# Editing a minibinder against an M23 peptidase domain protein

The target is a peptidase M23 domain-containing protein from Bacteroidota, and the sequence here may be just one domain of it.

Target sequence: MLPSALVAQTDSIRIICPLNEAVVVPPPTNVIRYDIEDLCIVLTSIPDSVVKACTNARVTNVVQNPDDNNKWEVVIFCKYKDKEYYFWYTGLESVVVRRHESLKQGQSLGTIKPGGRIEFLMYDFETQVDPTKYLDCKGVLKRGF

The site spans several strands, which carry the target's Arg58, Glu84, Tyr86 and Trp88, and loops bearing its Asp38, Phe125 and Glu126. The binder has 63 residues, forming two helices joined by a loop.

Starting binder: MSEEEKEELEELLREIQDMYIQLLYQIHQRRRRSGSGGAPELAQIEEDLKEIMRAVRRFAAQQ

Here is the predicted structure of the unmutated complex.
């Protein structure tokens, strides 16, 4: 048995990548660091256009993008131990879930255009956190820049 | 308070929380798109929402 002091704590939530073989797209270079930290990640995948629930969750919101009626946003909620997490997906072309629906990890939320992009945000309650610290992608989360 | 009333209250509080988080996300998204060049009103709105949510959670803890 390994002493616990030698192994990093693993009791934090683990989430799957919303897209298989996901690649992180860097933010535009003309948008430098601001006075707020933006921990949103942008994901794309060459072989995959089906956006999946990153964890067992409940759908809290399904809304159209107010600036682009052809795009949808989905927000899902997960309580894990004593923490309440929200995950926000933007840029979907179609949505196959609805508010209050219970989801299994890996369940389809909808689709993007082939070669399209999604924004993925993670919140520990009201605090935005870096999703890459929690992602357990089957395969390598790649940097495409 | 009956079990039914407790369940109804819990659902309401969950709805309030979900709406709060959605509004917070939209504020963050708006500031990100504007390039943060001068939206002090959005920062104040964010602060006010946090105060409201703290009050809601205090109420929920007393039930």

All structures and outcomes here come from computation, not experiment. Each candidate is made from, and compared with, the parent sequence, meaning the best design so far. Edits are always in the binder.

## 1. Tyrosines in place of Arg33 and Arg57

Arg33, in the first helix, forms a salt bridge with target Asp67. Arg57, in the second, pairs with target Glu84 and rests on target Phe125. Would you expect two tyrosines to loosen the binder's hold?

Result: Yes, the predicted hold loosens, and the parent sequence stays.

The binder shifts. Tyr33 lies against target Asn65, Pro66 and Asp67, hydrogen-bonding to the first, while Tyr57 keeps the arginine's neighbours. Losing both salt bridges may be the cost, though neither edit can be singled out.

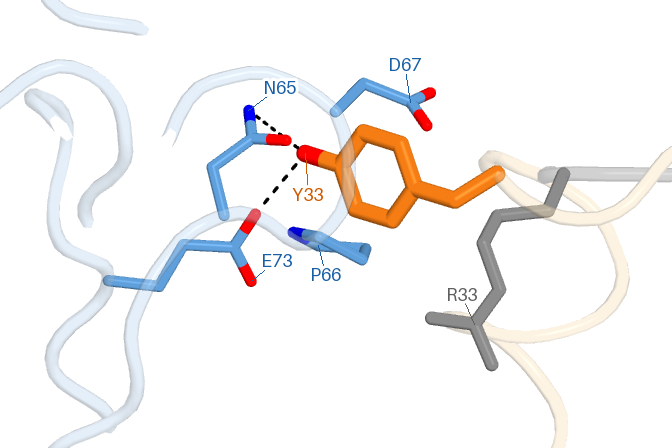
Tyrosine in place of Arg33 near target Asn65, Pro66 and Asp67, with the old binder overlaid on the new pose (old side chain gray, new orange, target blue). The close-ups each come from a single predicted structure, whose polar contacts are dashed; some don't hold up in repeat predictions, and the text doesn't count them.

## 2. Glycine in place of Ser36

Ser36, in the loop, only grazes target Asp35. Up, down or flat: where does glycine send predicted binding?

Result: Flat, so the edit is not kept.

Gly36 makes no lasting target contact, and the serine probably contributes little.

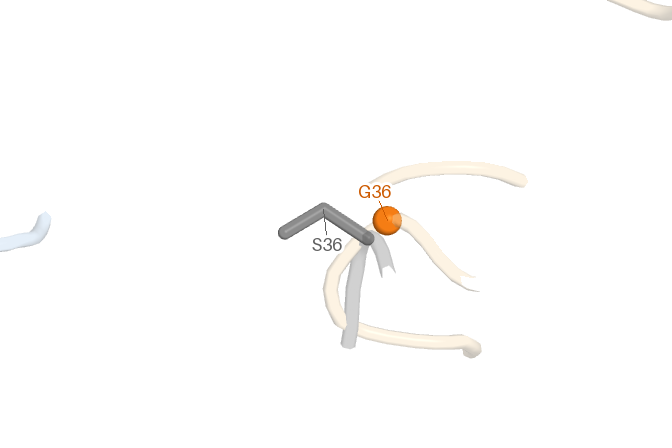
Glycine in place of Ser36, with the old binder overlaid on the new pose.

## 3. Lysine in place of Gln22

Gln22, in the first helix, leans on target Asn61. Does lysine make a stronger binder than the parent sequence, or a weaker one?

Result: A stronger predicted binder, which becomes the parent sequence.

Lys22 just brushes target Asn61 and Trp88, which hardly explains the gain. The benefit may be indirect, since binder Arg32 gains hydrogen bonds to the target's Gln128 and Glu37 backbone.

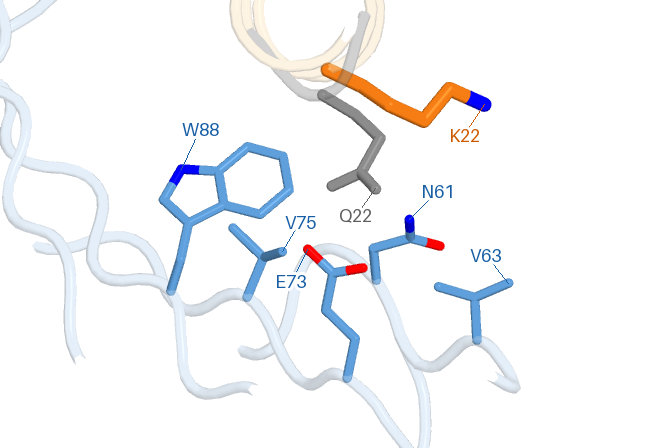
Lysine in place of Gln22, near target Asn61, Glu73 and Trp88.

## 4. Asparagine in place of Glu15, tyrosine in place of Ile21

In the first helix, Glu15 forms a salt bridge with target Arg99, and Ile21 nestles against target Tyr86, Trp88 and Phe125. Would dropping this candidate mean missing a better binder?

Result: No, drop it; predicted binding declines sharply.

No reliable bound arrangement emerges. Tyrosine may crowd the target's aromatic rings, or the lost charge may matter; the two effects cannot be separated here.

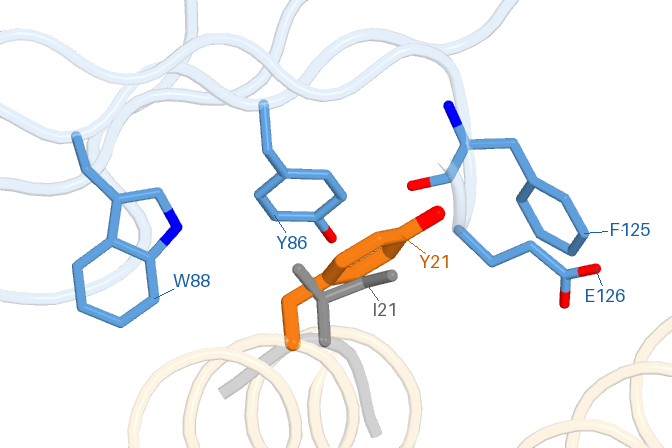
Tyrosine in place of Ile21, near target Tyr86, Trp88 and Phe125.

## 5. Phenylalanine in place of Ala39

Ala39, in the loop, has only glancing contact with target Asp35. Should phenylalanine loosen the hold?

Result: Yes, the modelled hold loosens, and the edit is discarded.

The ring finds no stable partner, and binder Arg32 loses contact with target Tyr34, Ile36 and Glu37. Bulk in the loop may disturb the nearby helix end.

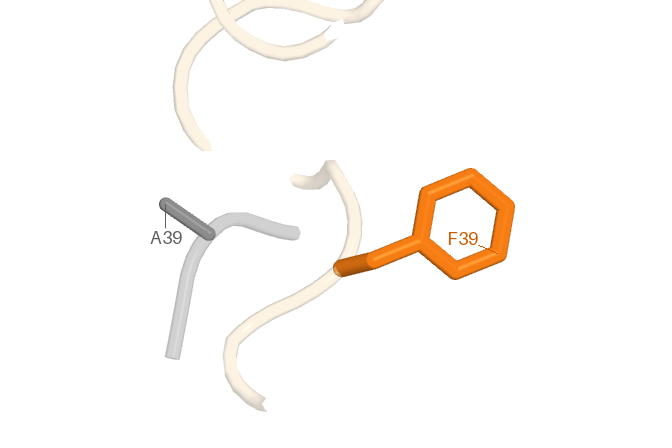
Phenylalanine in place of Ala39, with the old binder overlaid on the new pose.

## 6. Serine in place of Gln17

Gln17, in the first helix, hydrogen-bonds to target Tyr86 and touches target Phe125. With serine, is binding up, down or flat?

Result: Far down in the prediction, so Gln17 stays.

The binder can no longer be placed with confidence. Serine can form hydrogen bonds too, but is probably too short to reach these partners.

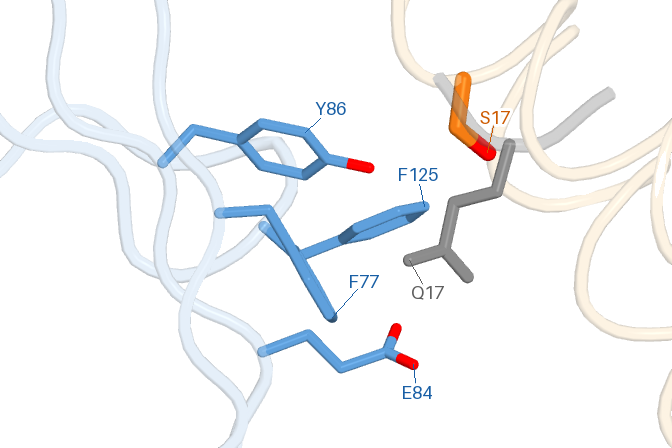
Serine in place of Gln17, near target Phe77, Tyr86 and Phe125.

## 7. Phenylalanine in place of Tyr20

Tyr20, in the first helix, lies against target Phe125 and Glu126 and hydrogen-bonds to the latter. Which describes the phenylalanine variant, stronger or weaker?

Result: Weaker, as computed, and the parent sequence stands.

Phe20 keeps no consistent target contact. Only a hydroxyl has gone, suggesting that its hydrogen bond holds the ring at the interface.

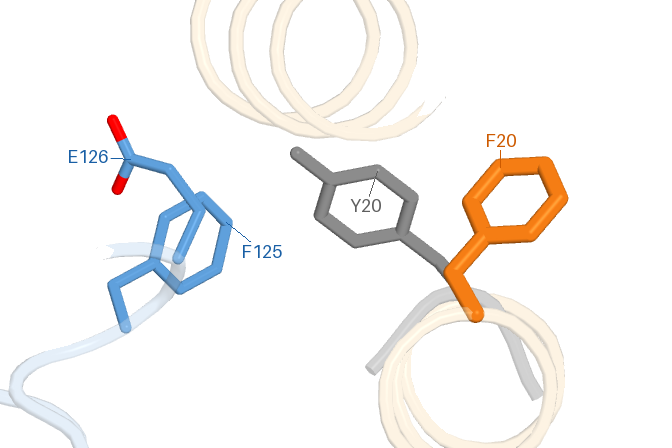
Phenylalanine in place of Tyr20, beside target Phe125 and Glu126.

## 8. Threonine in place of Ser36, alanine in place of Arg57

Ser36 skims the target's Arg33 and Asp35, while Arg57 bridges to target Glu84 and touches target Phe125. Would skipping this pair cost us a better binder?

Result: No, skip it; expected binding falls steeply.

Thr36 grazes target Tyr34, and Ala57 still meets target Phe125 but cannot form the salt bridge. The binder shifts, and its Tyr20 loses its contacts. Both candidates lacking Arg57 fare worse, hinting that its charge matters, though neither changes it alone.

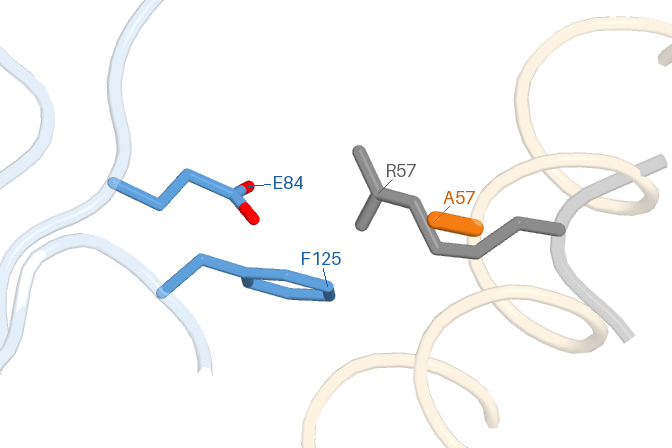
Alanine in place of Arg57, beside target Glu84 and Phe125.

## 9. Asparagine in place of Ile21, lysine in place of Ser36

Ile21 sits against target Tyr86, Trp88 and Phe125, while Ser36 hardly reaches the target. Would you expect these edits to loosen the hold?

Result: No, the predicted hold tightens, and both enter the parent sequence.

Asn21 rests on target Tyr86 and hydrogen-bonds to target Trp88, and binder Asp18 gains a backbone hydrogen bond with that tyrosine. Lys36 merely brushes target Asp35. Tryptophan's ring NH offers an amide a polar partner, so Asn21 is a plausible contributor, but the gain belongs to the pair.

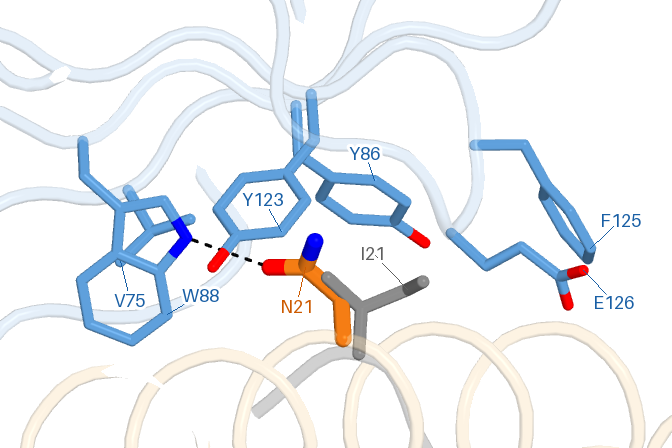
Asparagine in place of Ile21, near target Tyr86, Trp88 and Phe125.

## 10. Lysine in place of Arg32

Arg32, late in the first helix, touches target Tyr34 and forms a salt bridge with target Asp38. Does lysine leave binding up, down or flat?

Result: Predicted binding is sharply down, so Arg32 remains.

The modelled complex is too uncertain to read. Since the charge is unchanged, arginine's reach and flat, hydrogen-bonding tip probably matter.

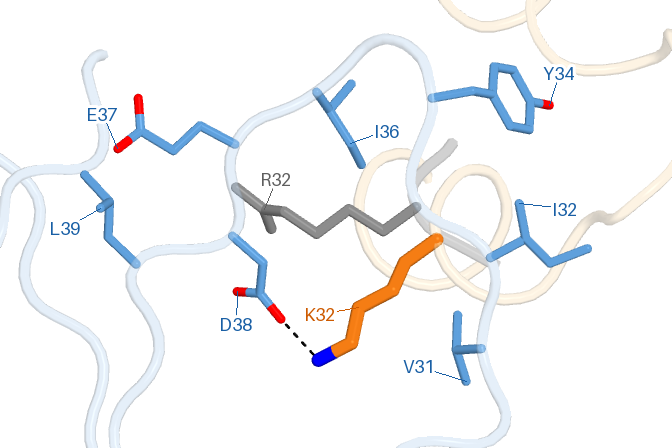
Lysine in place of Arg32, near target Tyr34, Ile36 and Asp38.

## 11. Leucine in place of Asn21

Asn21 touches target Tyr86 and hydrogen-bonds to target Trp88. Is the leucine variant stronger or weaker than the parent sequence?

Result: Far weaker in the prediction, and it is set aside.

No dependable pose appears. Leucine's side chain cannot hydrogen-bond, but neither can the earlier isoleucine's, and that binder docks, so shape probably counts as well.

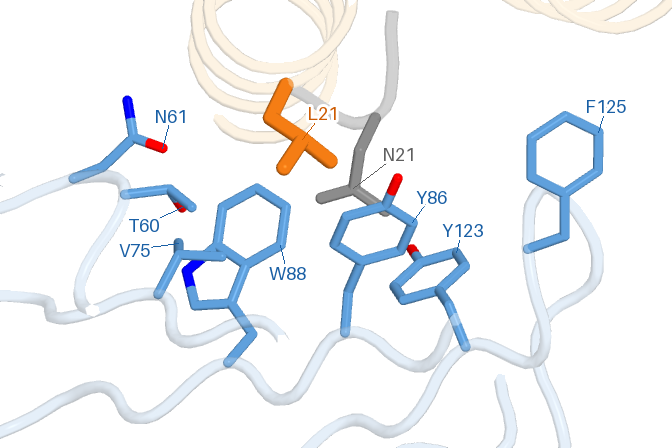
Leucine in place of Asn21, near target Val75, Tyr86 and Trp88.

## 12. Proline in place of Lys22

In the current parent sequence, Lys22 lies against target Trp88. Would passing over proline mean missing a better binder?

Result: No, it is predicted to bind about the same, and Lys22 stays.

Pro22 also meets target Trp88, though binder Asp18 loses some contact with target Tyr86. Proline often strains helices, but its nonpolar ring may compensate by covering the tryptophan.

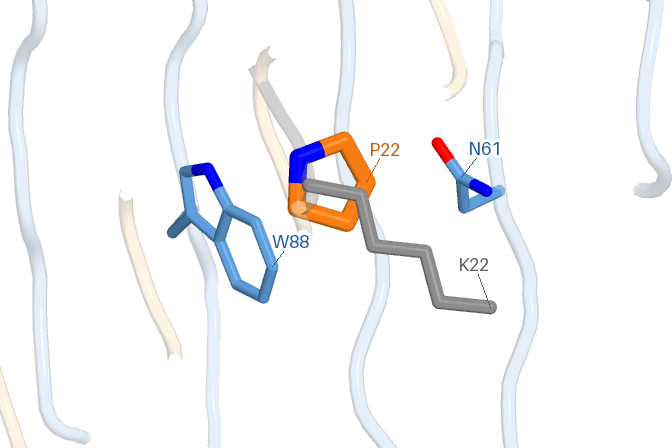
Proline in place of Lys22, beside target Asn61 and Trp88.

## 13. Glutamine in place of Glu15

Glu15 now makes only faint contact with target Arg99. Would you expect glutamine to loosen the hold?

Result: Yes, the computed hold loosens greatly, so Glu15 is retained.

The binder has no trustworthy placement. So faint a contact does not explain this, although attraction to target Arg99 could act at a distance. That would also fit candidate 4, whose asparagine removes the same charge.

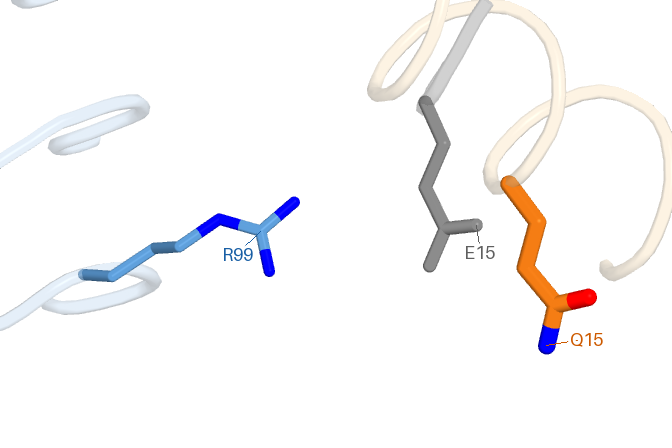
Glutamine in place of Glu15, beside target Arg99.

## 14. Arginine in place of Lys22

Lys22 rests on target Trp88, and arginine carries the same charge. Up, down or flat?

Result: Modelled binding is far down, and the parent sequence is unchanged.

Arg22 leaves target Trp88 and only grazes target Asn61, while binder Asp18 loses its backbone hydrogen bond. Proline loses that bond without a penalty, so the missing tryptophan contact seems the likelier cause.

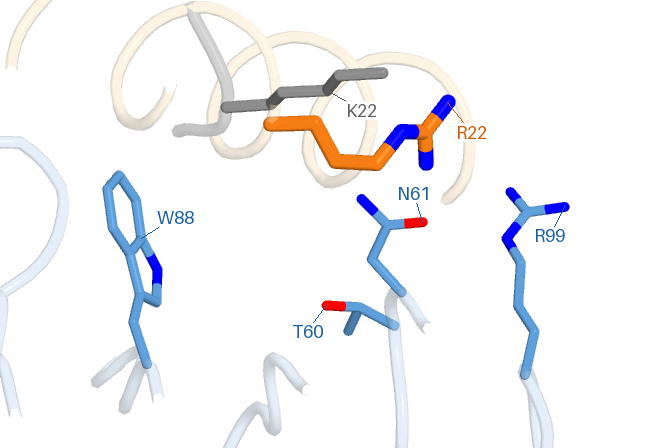
Arginine in place of Lys22, near target Asn61, Trp88 and Arg99.

## 15. Methionine in place of Lys22

Lys22 meets target Trp88 with a long, flexible side chain. Does methionine make a stronger binder or a weaker one?

Result: A stronger one by prediction, and it becomes the parent sequence.

Met22 lies against both target Asn61 and Trp88, and binder Arg31 gains a salt bridge with target Asp35. Taken together, the variants here suggest that fit against the tryptophan matters more than charge.

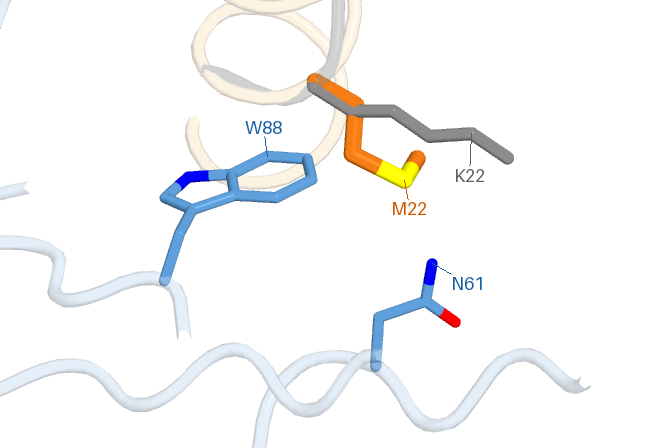
Methionine in place of Lys22, beside target Asn61 and Trp88.

## 16. Asparagine in place of Asp18, valine in place of Leu24

In the first helix, Asp18 forms a salt bridge with target Arg58, touches target Thr60 and hydrogen-bonds to target Tyr86. Leu24 leans on target Glu126. Would leaving this pair out forfeit a better binder?

Result: No, leave it out; predicted binding drops heavily.

No convincing complex forms in the model. Asparagine gives up the salt bridge, and valine is shorter and less suited to helices, so either could be responsible.

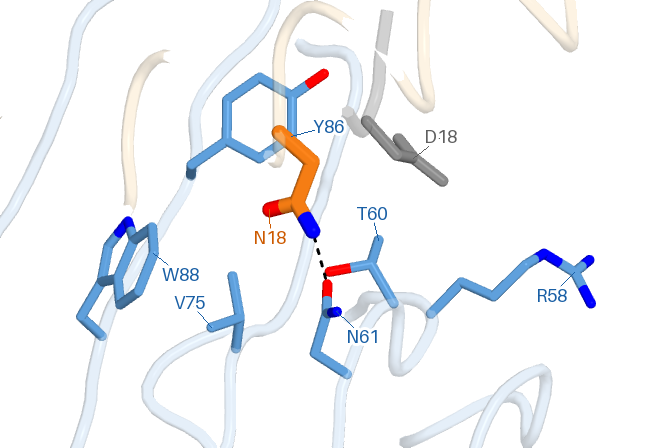
Asparagine in place of Asp18, near target Arg58, Thr60 and Tyr86.

## What this target wants

The best design is candidate 15, predicted to bind far better than the start, with a confidently modelled interface. It carries asparagine in place of Ile21, methionine in place of Gln22 and lysine in place of Ser36.

Final binder: MSEEEKEELEELLREIQDMYNMLLYQIHQRRRRSGKGGAPELAQIEEDLKEIMRAVRRFAAQQ

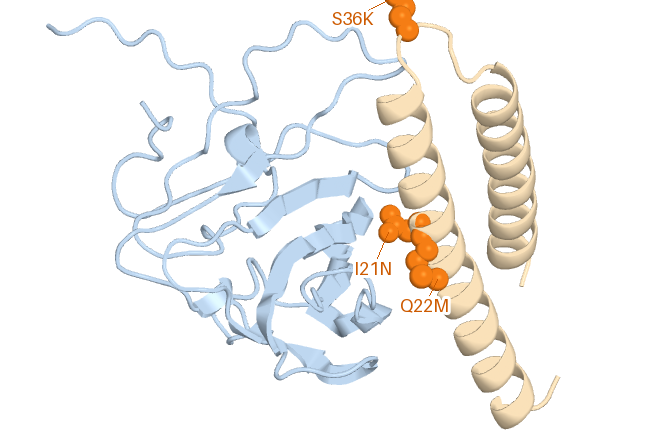
The final complex, with the target pale blue, the binder pale orange and side chains that differ from the start as orange spheres.

The binder's first helix carries most of the interface. At its centre, the predictions favor side chains that both pack and hydrogen-bond: Gln17 with target Tyr86, Tyr20 with target Glu126, and Asn21 between target Tyr86 and Trp88. Beside them, they favor a flexible, nonpolar methionine at position 22.

Around that centre, they favor complementary charges: Glu15 facing target Arg99, and specifically arginine at position 32 facing target Asp38. The salt bridges from Asp18 to target Arg58 and from Arg57 to target Glu84 also look worth keeping, though that evidence comes from paired edits.

The predictions argue against shortening Gln17, removing the Tyr20 hydroxyl or neutralizing Glu15, and against leucine at binder position 21, arginine at 22, lysine at 32 or phenylalanine at 39. On this surface, even a conservative-looking edit can carry a large predicted cost.